# Fitting a helical minibinder to a PIN domain

The site on this PIN domain-containing protein, from unclassified Theionarchaea, poses a problem of mixed chemistry. Leucine, valine and isoleucine side chains lie among lysines and acidic residues, so a binder must cover nonpolar surface without stranding the neighboring charges away from water. The starting design, a 67-residue minibinder, meets it with two helices.

Target sequence: MASSSSPVLIDTNFVLSCYRFKIPLDEIHQVVEEKHHIMVPENVLAELRNLHLTGSDREGQTVMLLILEKYPTMPLKGPVDRSLLDYAADHPCIICTNDRILRGALKKMGTRVIMVRAQSHLVLD

Starting binder sequence: MRRLSDYEGLSPRERIAAVLADFREIAREYRRRQAGRVSRRSLRRFVRIIAALARRQARGIARVARQ

In silico complex, binder last:
Amino acid sequence: MASSSSPVLIDTNFVLSCYRFKIPLDEIHQVVEEKHHIMVPENVLAELRNLHLTGSDREGQTVMLLILEKYPTMPLKGPVDRSLLDYAADHPCIICTNDRILRGALKKMGTRVIMVRAQSHLVLD
Amino acid sequence: MRRLSDYEGLSPRERIAAVLADFREIAREYRRRQAGRVSRRSLRRFVRIIAALARRQARGIARVARQ
């Protein structure tokens, strides 16, 4: 309950965007000023493994999964968007996503969001 | 895995070395898992992508250290 470090949760489309634009996930540390730790929801990993990717994203899927193995996981289940919204409703956190609908819903709740901007870098809103 | 101690106990130079070592391990594991499953050209391409990510992260650490 008395956690001093904010979890930063990553969604599937954010991972794909970072890979596509060659942005290391650790750049999250450059835009979050408070104590935090990056976590990967288990349902996001499952979704990434099962996506039918095309082109360079298909070829990079293995690289993305290997990179994600370096971060601790969080046992979220069910559809990714709903699980992130439910978690954020009950827990202070930061969510990484490029999905405009999900980002809008999180911001209405007061949850800060990291996204890829200009196909080049990360911003925290 | 990025540990909290990476910021408290390591100089910027040491952080860069740790990042490069982590990405070398990722590249090594990628080669191991994909050998015989993809062409050698594809293997070299993805290893280069991993290296590019490492270099960008190292430059970012150096840039922040100069501020």

All structures here are computed, and every effect on binding is an estimate that has not been tested by experiment.

At the outset, the binder's first helix lies along the target helix carrying T62, V63, L66 and I67. Its second helix runs from the target's E59 past Y19 to the loop of K22, I23 and P24.

## 1. I26->V

Taken on its own, I26->V appears neutral for predicted binding. In the binder's first helix, I26 rests against the target's I67 and K70. Valine, one carbon smaller, only grazes the target's L66 and I67, while the binder's S42 gains a hydrogen bond to the target's E59. The lost packing may be minor, or the new bond may offset it. The starting design stays.

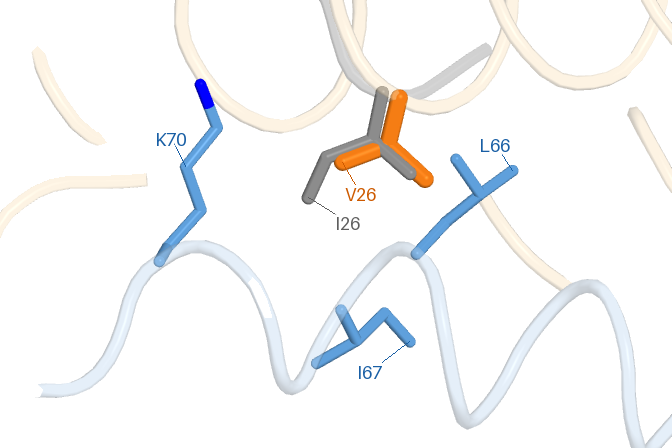
I26->V near the target's L66, I67 and K70, with the old side chain in gray, the new one in orange and target residues in blue. Each close-up shows one of several predicted models, with close polar atoms joined by dashes; the discussion ignores those that don't recur across predictions.

## 2. F46->L

By the model's reckoning, the F46->L variant is a weaker binder than the best design so far. The ring of F46, on the second helix, lies across the target's E59, G60 and V63. Leucine is also hydrophobic, but branched where phenylalanine is flat, and may fit this surface less well. The variant cannot be placed reliably on the target, so that explanation is tentative. F46 is retained.

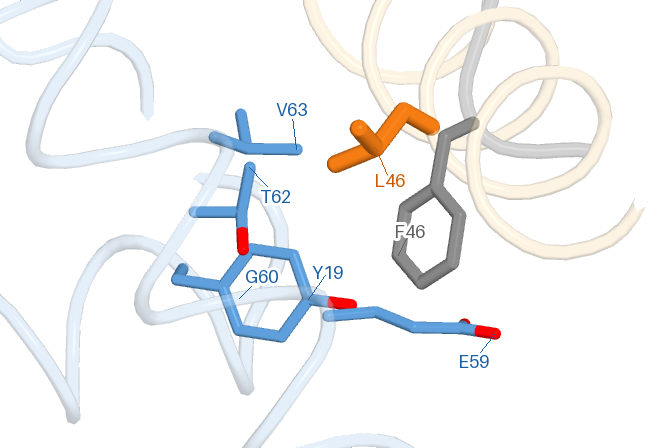
F46->L beside the target's Y19, E59, G60, T62 and V63.

## 3. R33->L

Relative to the best design so far, R33->L weakens the predicted interaction. R33, in the first helix, lays its side chain against the target's L66 and forms a salt bridge with the target's E69. Leucine could offer nonpolar contact but has no charge to pair with glutamate, a plausible reason for the loss. Its actual contacts are unknown because its placement is uncertain, and the change is dropped.

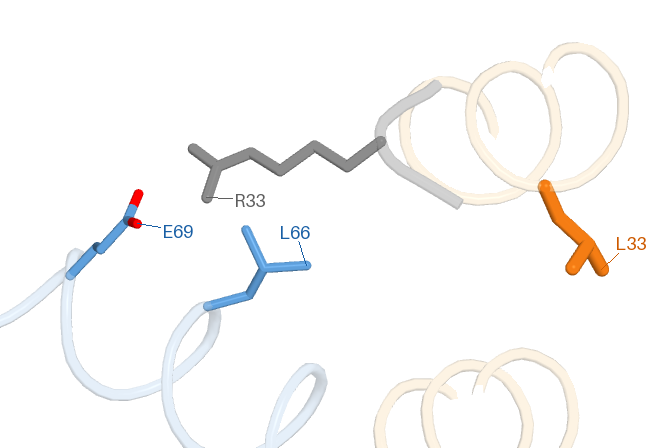
R33->L near the target's L66 and E69, with the variant laid onto the earlier design's pose.

## 4. Y7->R

Benchmarked against the best design so far, the Y7->R variant ranks far higher for predicted binding. Position 7 lies in the loop before the binder's first helix, and neither tyrosine nor arginine keeps a steady contact with the target. The contacts therefore do not explain the gain. Replacing an aromatic ring with a flexible, charged side chain might alter how the loop settles, but that is conjecture. R7 is carried forward.

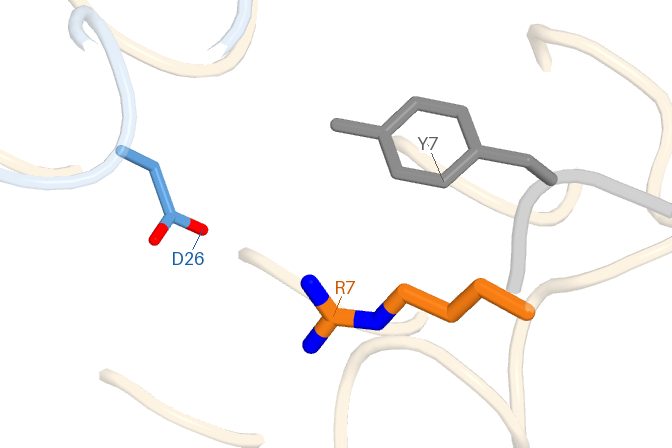
Y7->R and the target's D26, with the old binder laid onto the new pose.

## 5. E29->R

With E29->R under evaluation, the binder is predicted to hold the target far more loosely than the best design so far. The first-helix glutamate leans on the target's L66, whereas arginine forms a salt bridge with the target's E69. Meanwhile the binder's I26 loses contact with the target's K70, and its F46 with the target's G60.

The new charge pair apparently fails to repay the lost packing. Arginine here also sits one helical turn from the binder's R33, and the two may compete for the same glutamate. E29 stays.

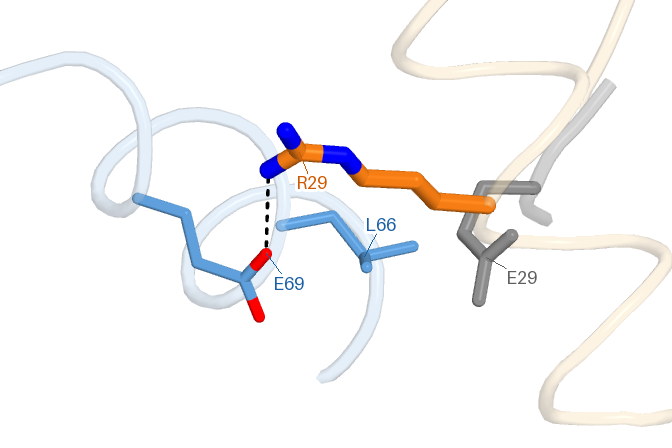
E29->R beside the target's L66 and E69.

## 6. R56->N

Taken on its own, R56->N appears to disfavor binding strongly in the model. From the second helix, R56 hydrogen-bonds to the target's backbone at K22 and S120, lies against its I23, P24 and E27, and forms a salt bridge with that glutamate. Asparagine can donate hydrogen bonds, but it is short and neutral and probably cannot span these partners. No dependable binding position emerges, and the change is discarded.

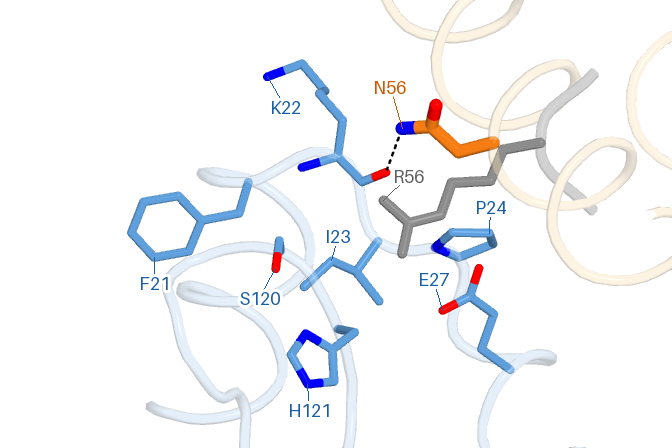
R56->N among the target's F21, K22, I23, P24, E27, S120 and H121.

## 7. I26->V and R56->L

By the model's reckoning, the variant combining I26->V and R56->L is a far weaker binder than the best design so far, and its orientation on the target is unresolved. Valine trims the side chain that meets the target's I67 and K70. Leucine keeps hydrocarbon bulk at position 56 but can supply neither the backbone hydrogen bonds nor the salt bridge.

Since I26->V alone is about neutral in the starting design, R56->L is the likelier cause, although this variant does not isolate it. Neither change is kept.

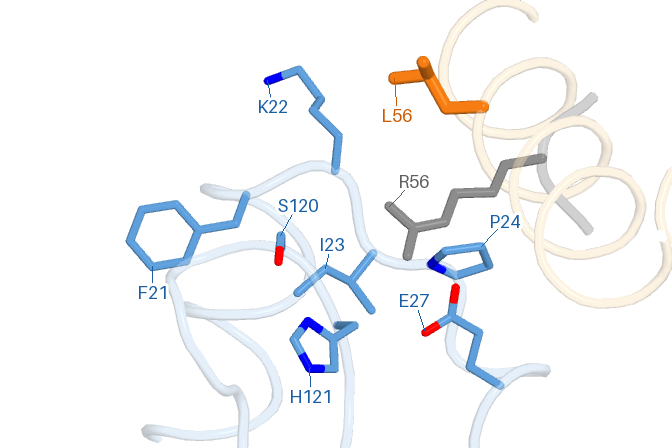
R56->L among the target's F21, K22, I23, P24, E27, S120 and H121.

## 8. R2->Q

Relative to the best design so far, R2->Q makes the predicted interaction neither stronger nor weaker. R2, in the binder's opening loop, only brushes the target's K70, and glutamine makes no lasting contact. Removing a positive charge near a lysine could in principle help, but groups this loosely associated are probably well screened by water. The change is not adopted.

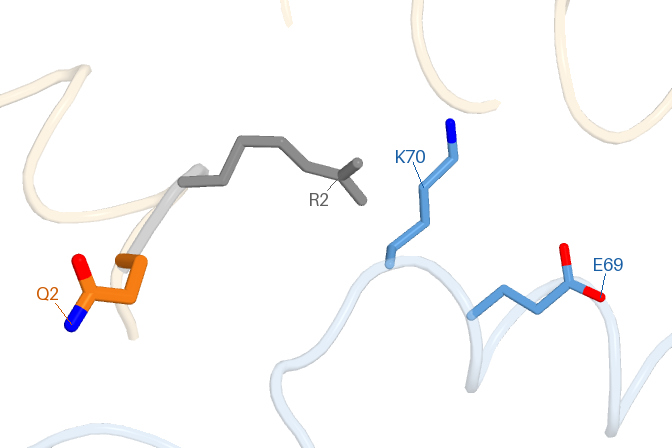
R2->Q near the target's E69 and K70.

## 9. R56->H

Benchmarked against the best design so far, the R56->H variant ranks far lower for predicted binding. Histidine offers nitrogen atoms for hydrogen bonding, but its ring is compact and mostly uncharged at neutral pH. It seems unable to match arginine in reaching the target's backbone at K22 and S120 while pairing with the target's E27. The modeled arrangement is unreliable, and R56 remains.

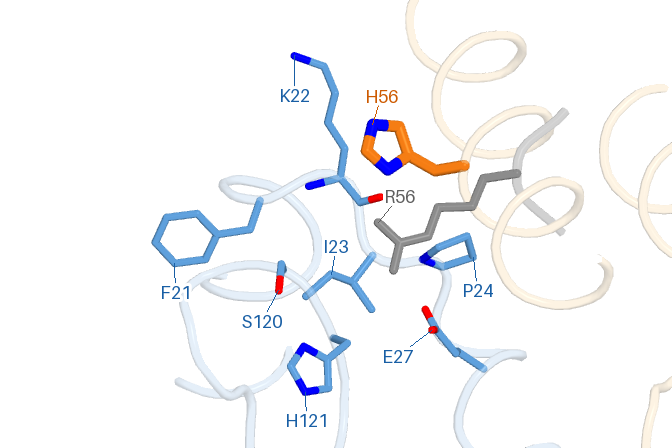
R56->H among the target's F21, K22, I23, P24, E27, S120 and H121.

## 10. I50->L

With I50->L under evaluation, the predicted result is a looser binder than the best design so far. I50, on the second helix, sits against the target's V63. Leucine keeps that contact and also reaches the target's I67, but the binder's Q34 parts from the target's T62. The two isomers differ only in where they branch, so shape is the likely issue: leucine may gain its extra contact by nudging the helices out of place. I50 is kept.

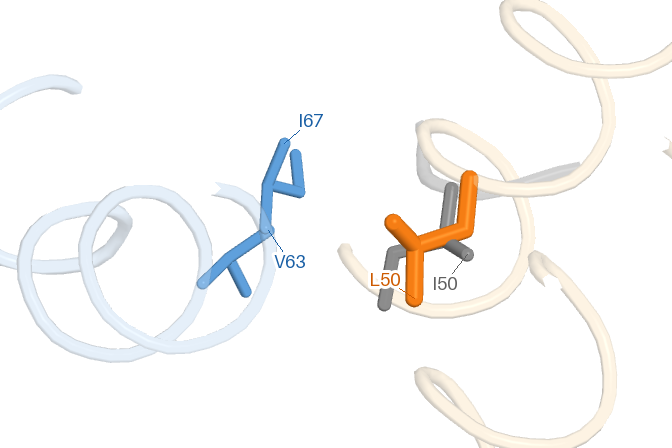
I50->L beside the target's V63 and I67.

## 11. R56->S

Taken on its own, R56->S appears to carry a large penalty in predicted binding. Serine's hydroxyl lies close to the binder's own backbone, probably too far from the target's K22, S120 and E27, and leaves little to cover the target's I23 and P24. The variant has no trustworthy placement and is set aside. Together with asparagine and histidine, it suggests that polarity is insufficient here without arginine's length and charge.

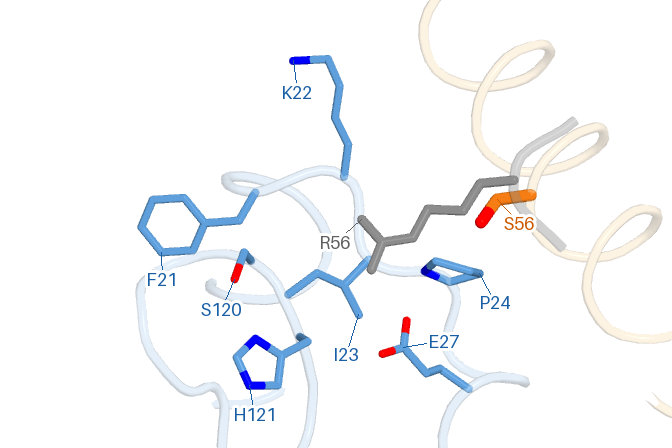
R56->S among the target's F21, K22, I23, P24, E27, S120 and H121.

## 12. R33->A

By the model's reckoning, the R33->A variant is a far weaker binder than the best design so far, with no clearly defined position on the target. Alanine lacks both the charge that pairs with the target's E69 and the length that reaches the target's L66. Its penalty exceeds leucine's, as might be expected if nonpolar bulk partly substitutes for arginine, but the two are measured against different parent designs in the model. R33 stays.

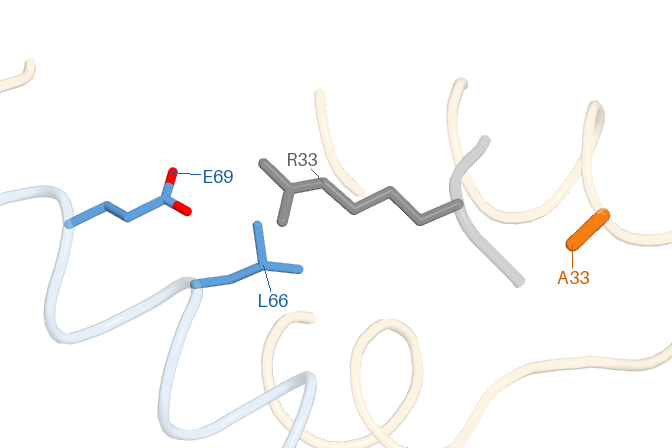
R33->A near the target's L66 and E69, with the variant laid onto the earlier design's pose.

## 13. L4->Q and I49->T

Relative to the best design so far, L4->Q together with I49->T strengthens the predicted interaction. In the opening loop, L4 skims the target's H29, while Q4 skims the target's K70. On the second helix, threonine preserves isoleucine's contacts with the target's Y19 and K22. Both changes make the binder more polar, which may suit partners that themselves carry polar groups.

The first helix also resettles. The binder's I26 trades the target's K70 for L66, its Y30 trades the target's L66 for E59, and its R33 leaves the target's L66. The binder's R7 comes close to the target's K70, a like charge. Neither change can be credited separately, and both are carried forward.

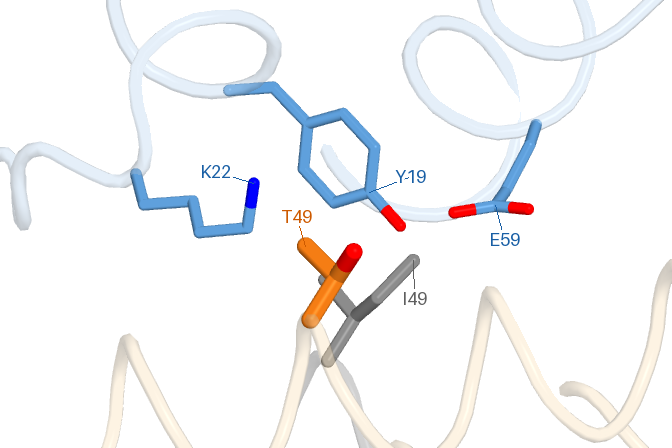
I49->T beside the target's Y19, K22 and E59.

## 14. Q34->M

Benchmarked against the best design so far, the Q34->M variant ranks about equally for predicted binding. Q34, in the first helix, now has only a glancing contact with the target's T62, and the more hydrophobic methionine finds no steady partner. The binder's R7 is no longer close to the target's K70, with no evident net benefit. Added hydrophobicity presumably earns little unless it is buried. Q34 is retained.

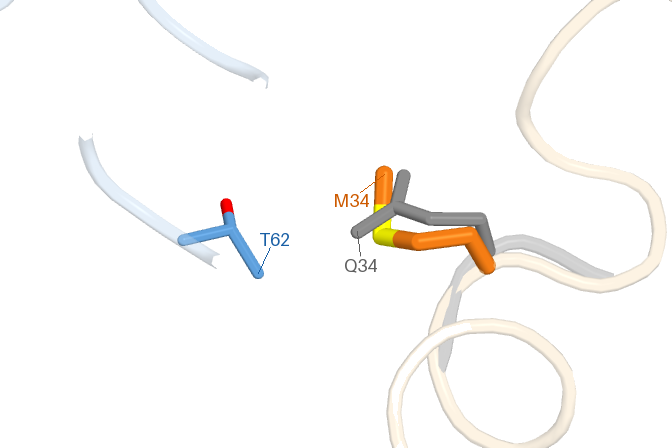
Q34->M near the target's T62.

## 15. F46->A

With F46->A under evaluation, the predicted result is a tighter binder than the best design so far. Phenylalanine at this stage contacts the target's E59 and V63, and alanine keeps only E59. Elsewhere, the binder's F23 comes against the target's I67 and its I50 returns to the target's V63, while its Y30 leaves the target's E59.

Removing the ring may let these other hydrophobic residues seat more closely. Smaller is not automatically better, given leucine's predicted loss in the starting design. Leucine may be too bulky to free that space while lacking the ring's fit, or the intervening changes may matter. A46 is carried forward.

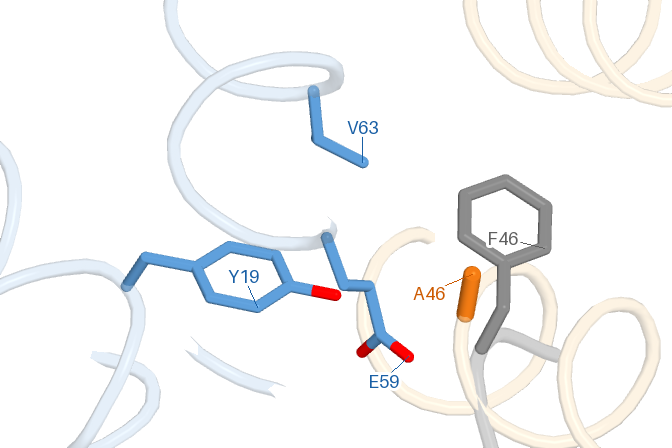
F46->A beside the target's Y19, E59 and V63.

## 16. D22->E

Taken on its own, D22->E appears to leave predicted binding about the same. D22, in the first helix, just reaches the target's K70. Glutamate, one methylene longer, rests against that lysine, but no salt bridge is seen despite the opposite charges. A fuller contact with a flexible surface side chain seems to be worth little, and D22 stays.

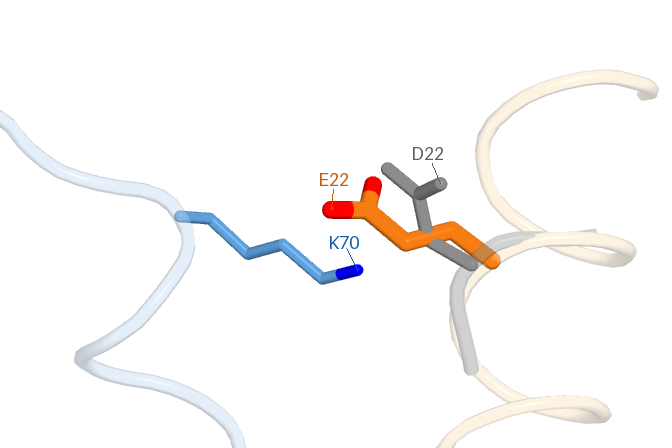
D22->E beside the target's K70.

## 17. R3->Q

By the model's reckoning, the R3->Q variant is about as good a binder as the best design so far. Arginine and glutamine at this loop position both make only slight contact with the target's K70. As at position 2, the charge is probably too exposed to water to matter much. The change is not kept.

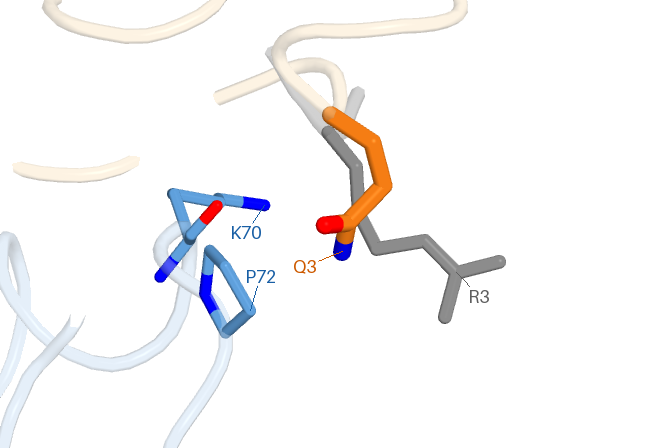
R3->Q near the target's K70 and P72.

## 18. A52->P

Relative to the best design so far, A52->P makes the predicted interaction far weaker. Alanine, within the second helix, lightly touches the target's K22. Proline presses against that lysine, but it lacks the amide hydrogen needed for helical hydrogen bonding and tends to kink a helix.

The surrounding losses fit such a distortion. The binder's A46 leaves the target's E59, its T49 leaves the target's K22, and its R56 loses the hydrogen bond to that lysine's backbone. The binder's R33 regains the target's L66 and its salt bridge with E69, and its R45 meets the target's E59, but these gains evidently do not compensate. A52 remains.

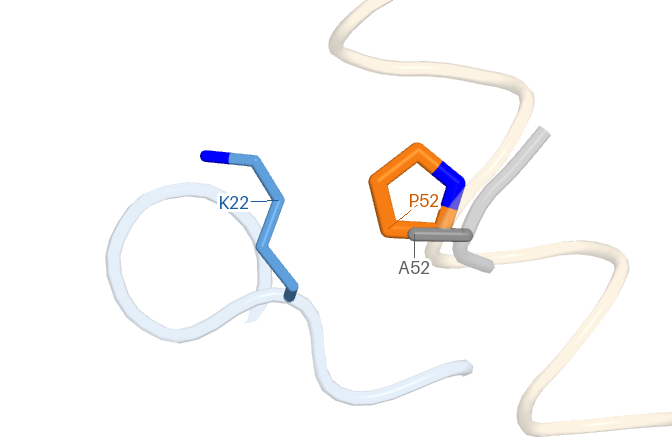
A52->P beside the target's K22.

## 19. R2->D

Benchmarked against the best design so far, the R2->D variant ranks about level for predicted binding. Arginine's faint contact with the target's K70 disappears, and aspartate forms no steady contact, although its charge would complement lysine. With positive, neutral and negative side chains all behaving alike, this loop position seems to lie outside the working interface. The change is not adopted.

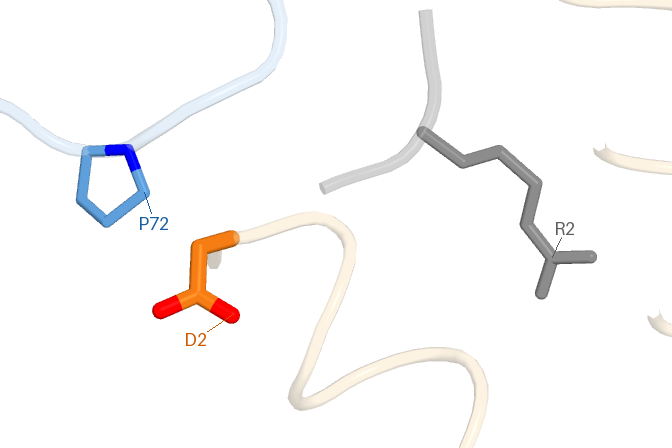
R2->D and the target's P72, with the old binder laid onto the new pose.

## The resulting design and what the target favors

The best design overall is variant 15, which carries L4->Q, Y7->R, I49->T and F46->A. Its predicted binding is far better than that of the start, and its interface is modeled with confidence.

Final binder sequence: MRRQSDREGLSPRERIAAVLADFREIAREYRRRQAGRVSRRSLRRAVRTIAALARRQARGIARVARQ

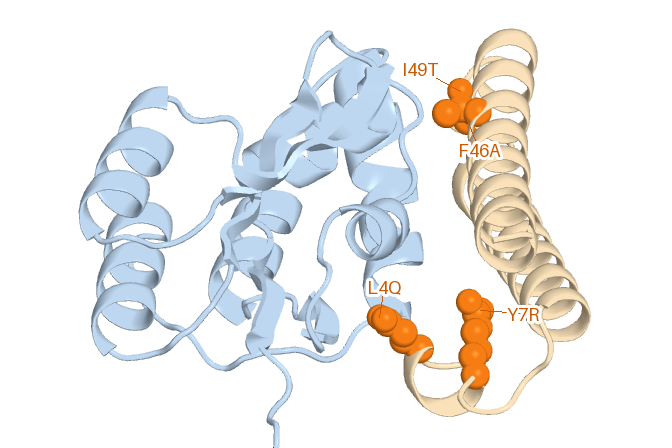
The whole final complex, with the target in pale blue, the binder in pale orange and side chains that differ from the start as orange spheres.

The predictions most clearly favor arginine at binder position 56, long enough to reach the target's backbone at K22 and S120 and charged to pair with its E27. Nearby, the binder's L53 covers the target's K22, I23 and P24, and its Q57 and R63 hydrogen-bond to the target's D26 and Q30, respectively, although these three positions are not varied.

The target's T62, V63, L66 and I67 are covered largely by the binder's hydrophobic F23, I26, Y30 and I50. Fit appears to count for more than bulk: isoleucine is preferred to leucine at 50, valine is tolerated at 26, and alanine is preferred to phenylalanine at 46 in the later design. Glutamate at 29 and arginine at 33 are favored over the replacements tried, though R33 has no steady contact in the final model.

Toward the edges, the predictions favor arginine at binder position 7, for reasons the contacts leave open, and the polar combination of T49 and Q4, the latter ending up hydrogen-bonded to the target's H29. The changes tried at binder positions 2, 3, 22 and 34 make little difference. The predictions argue against shorter, uncharged side chains at 56, proline within the second helix, and new contacts gained at the expense of existing packing.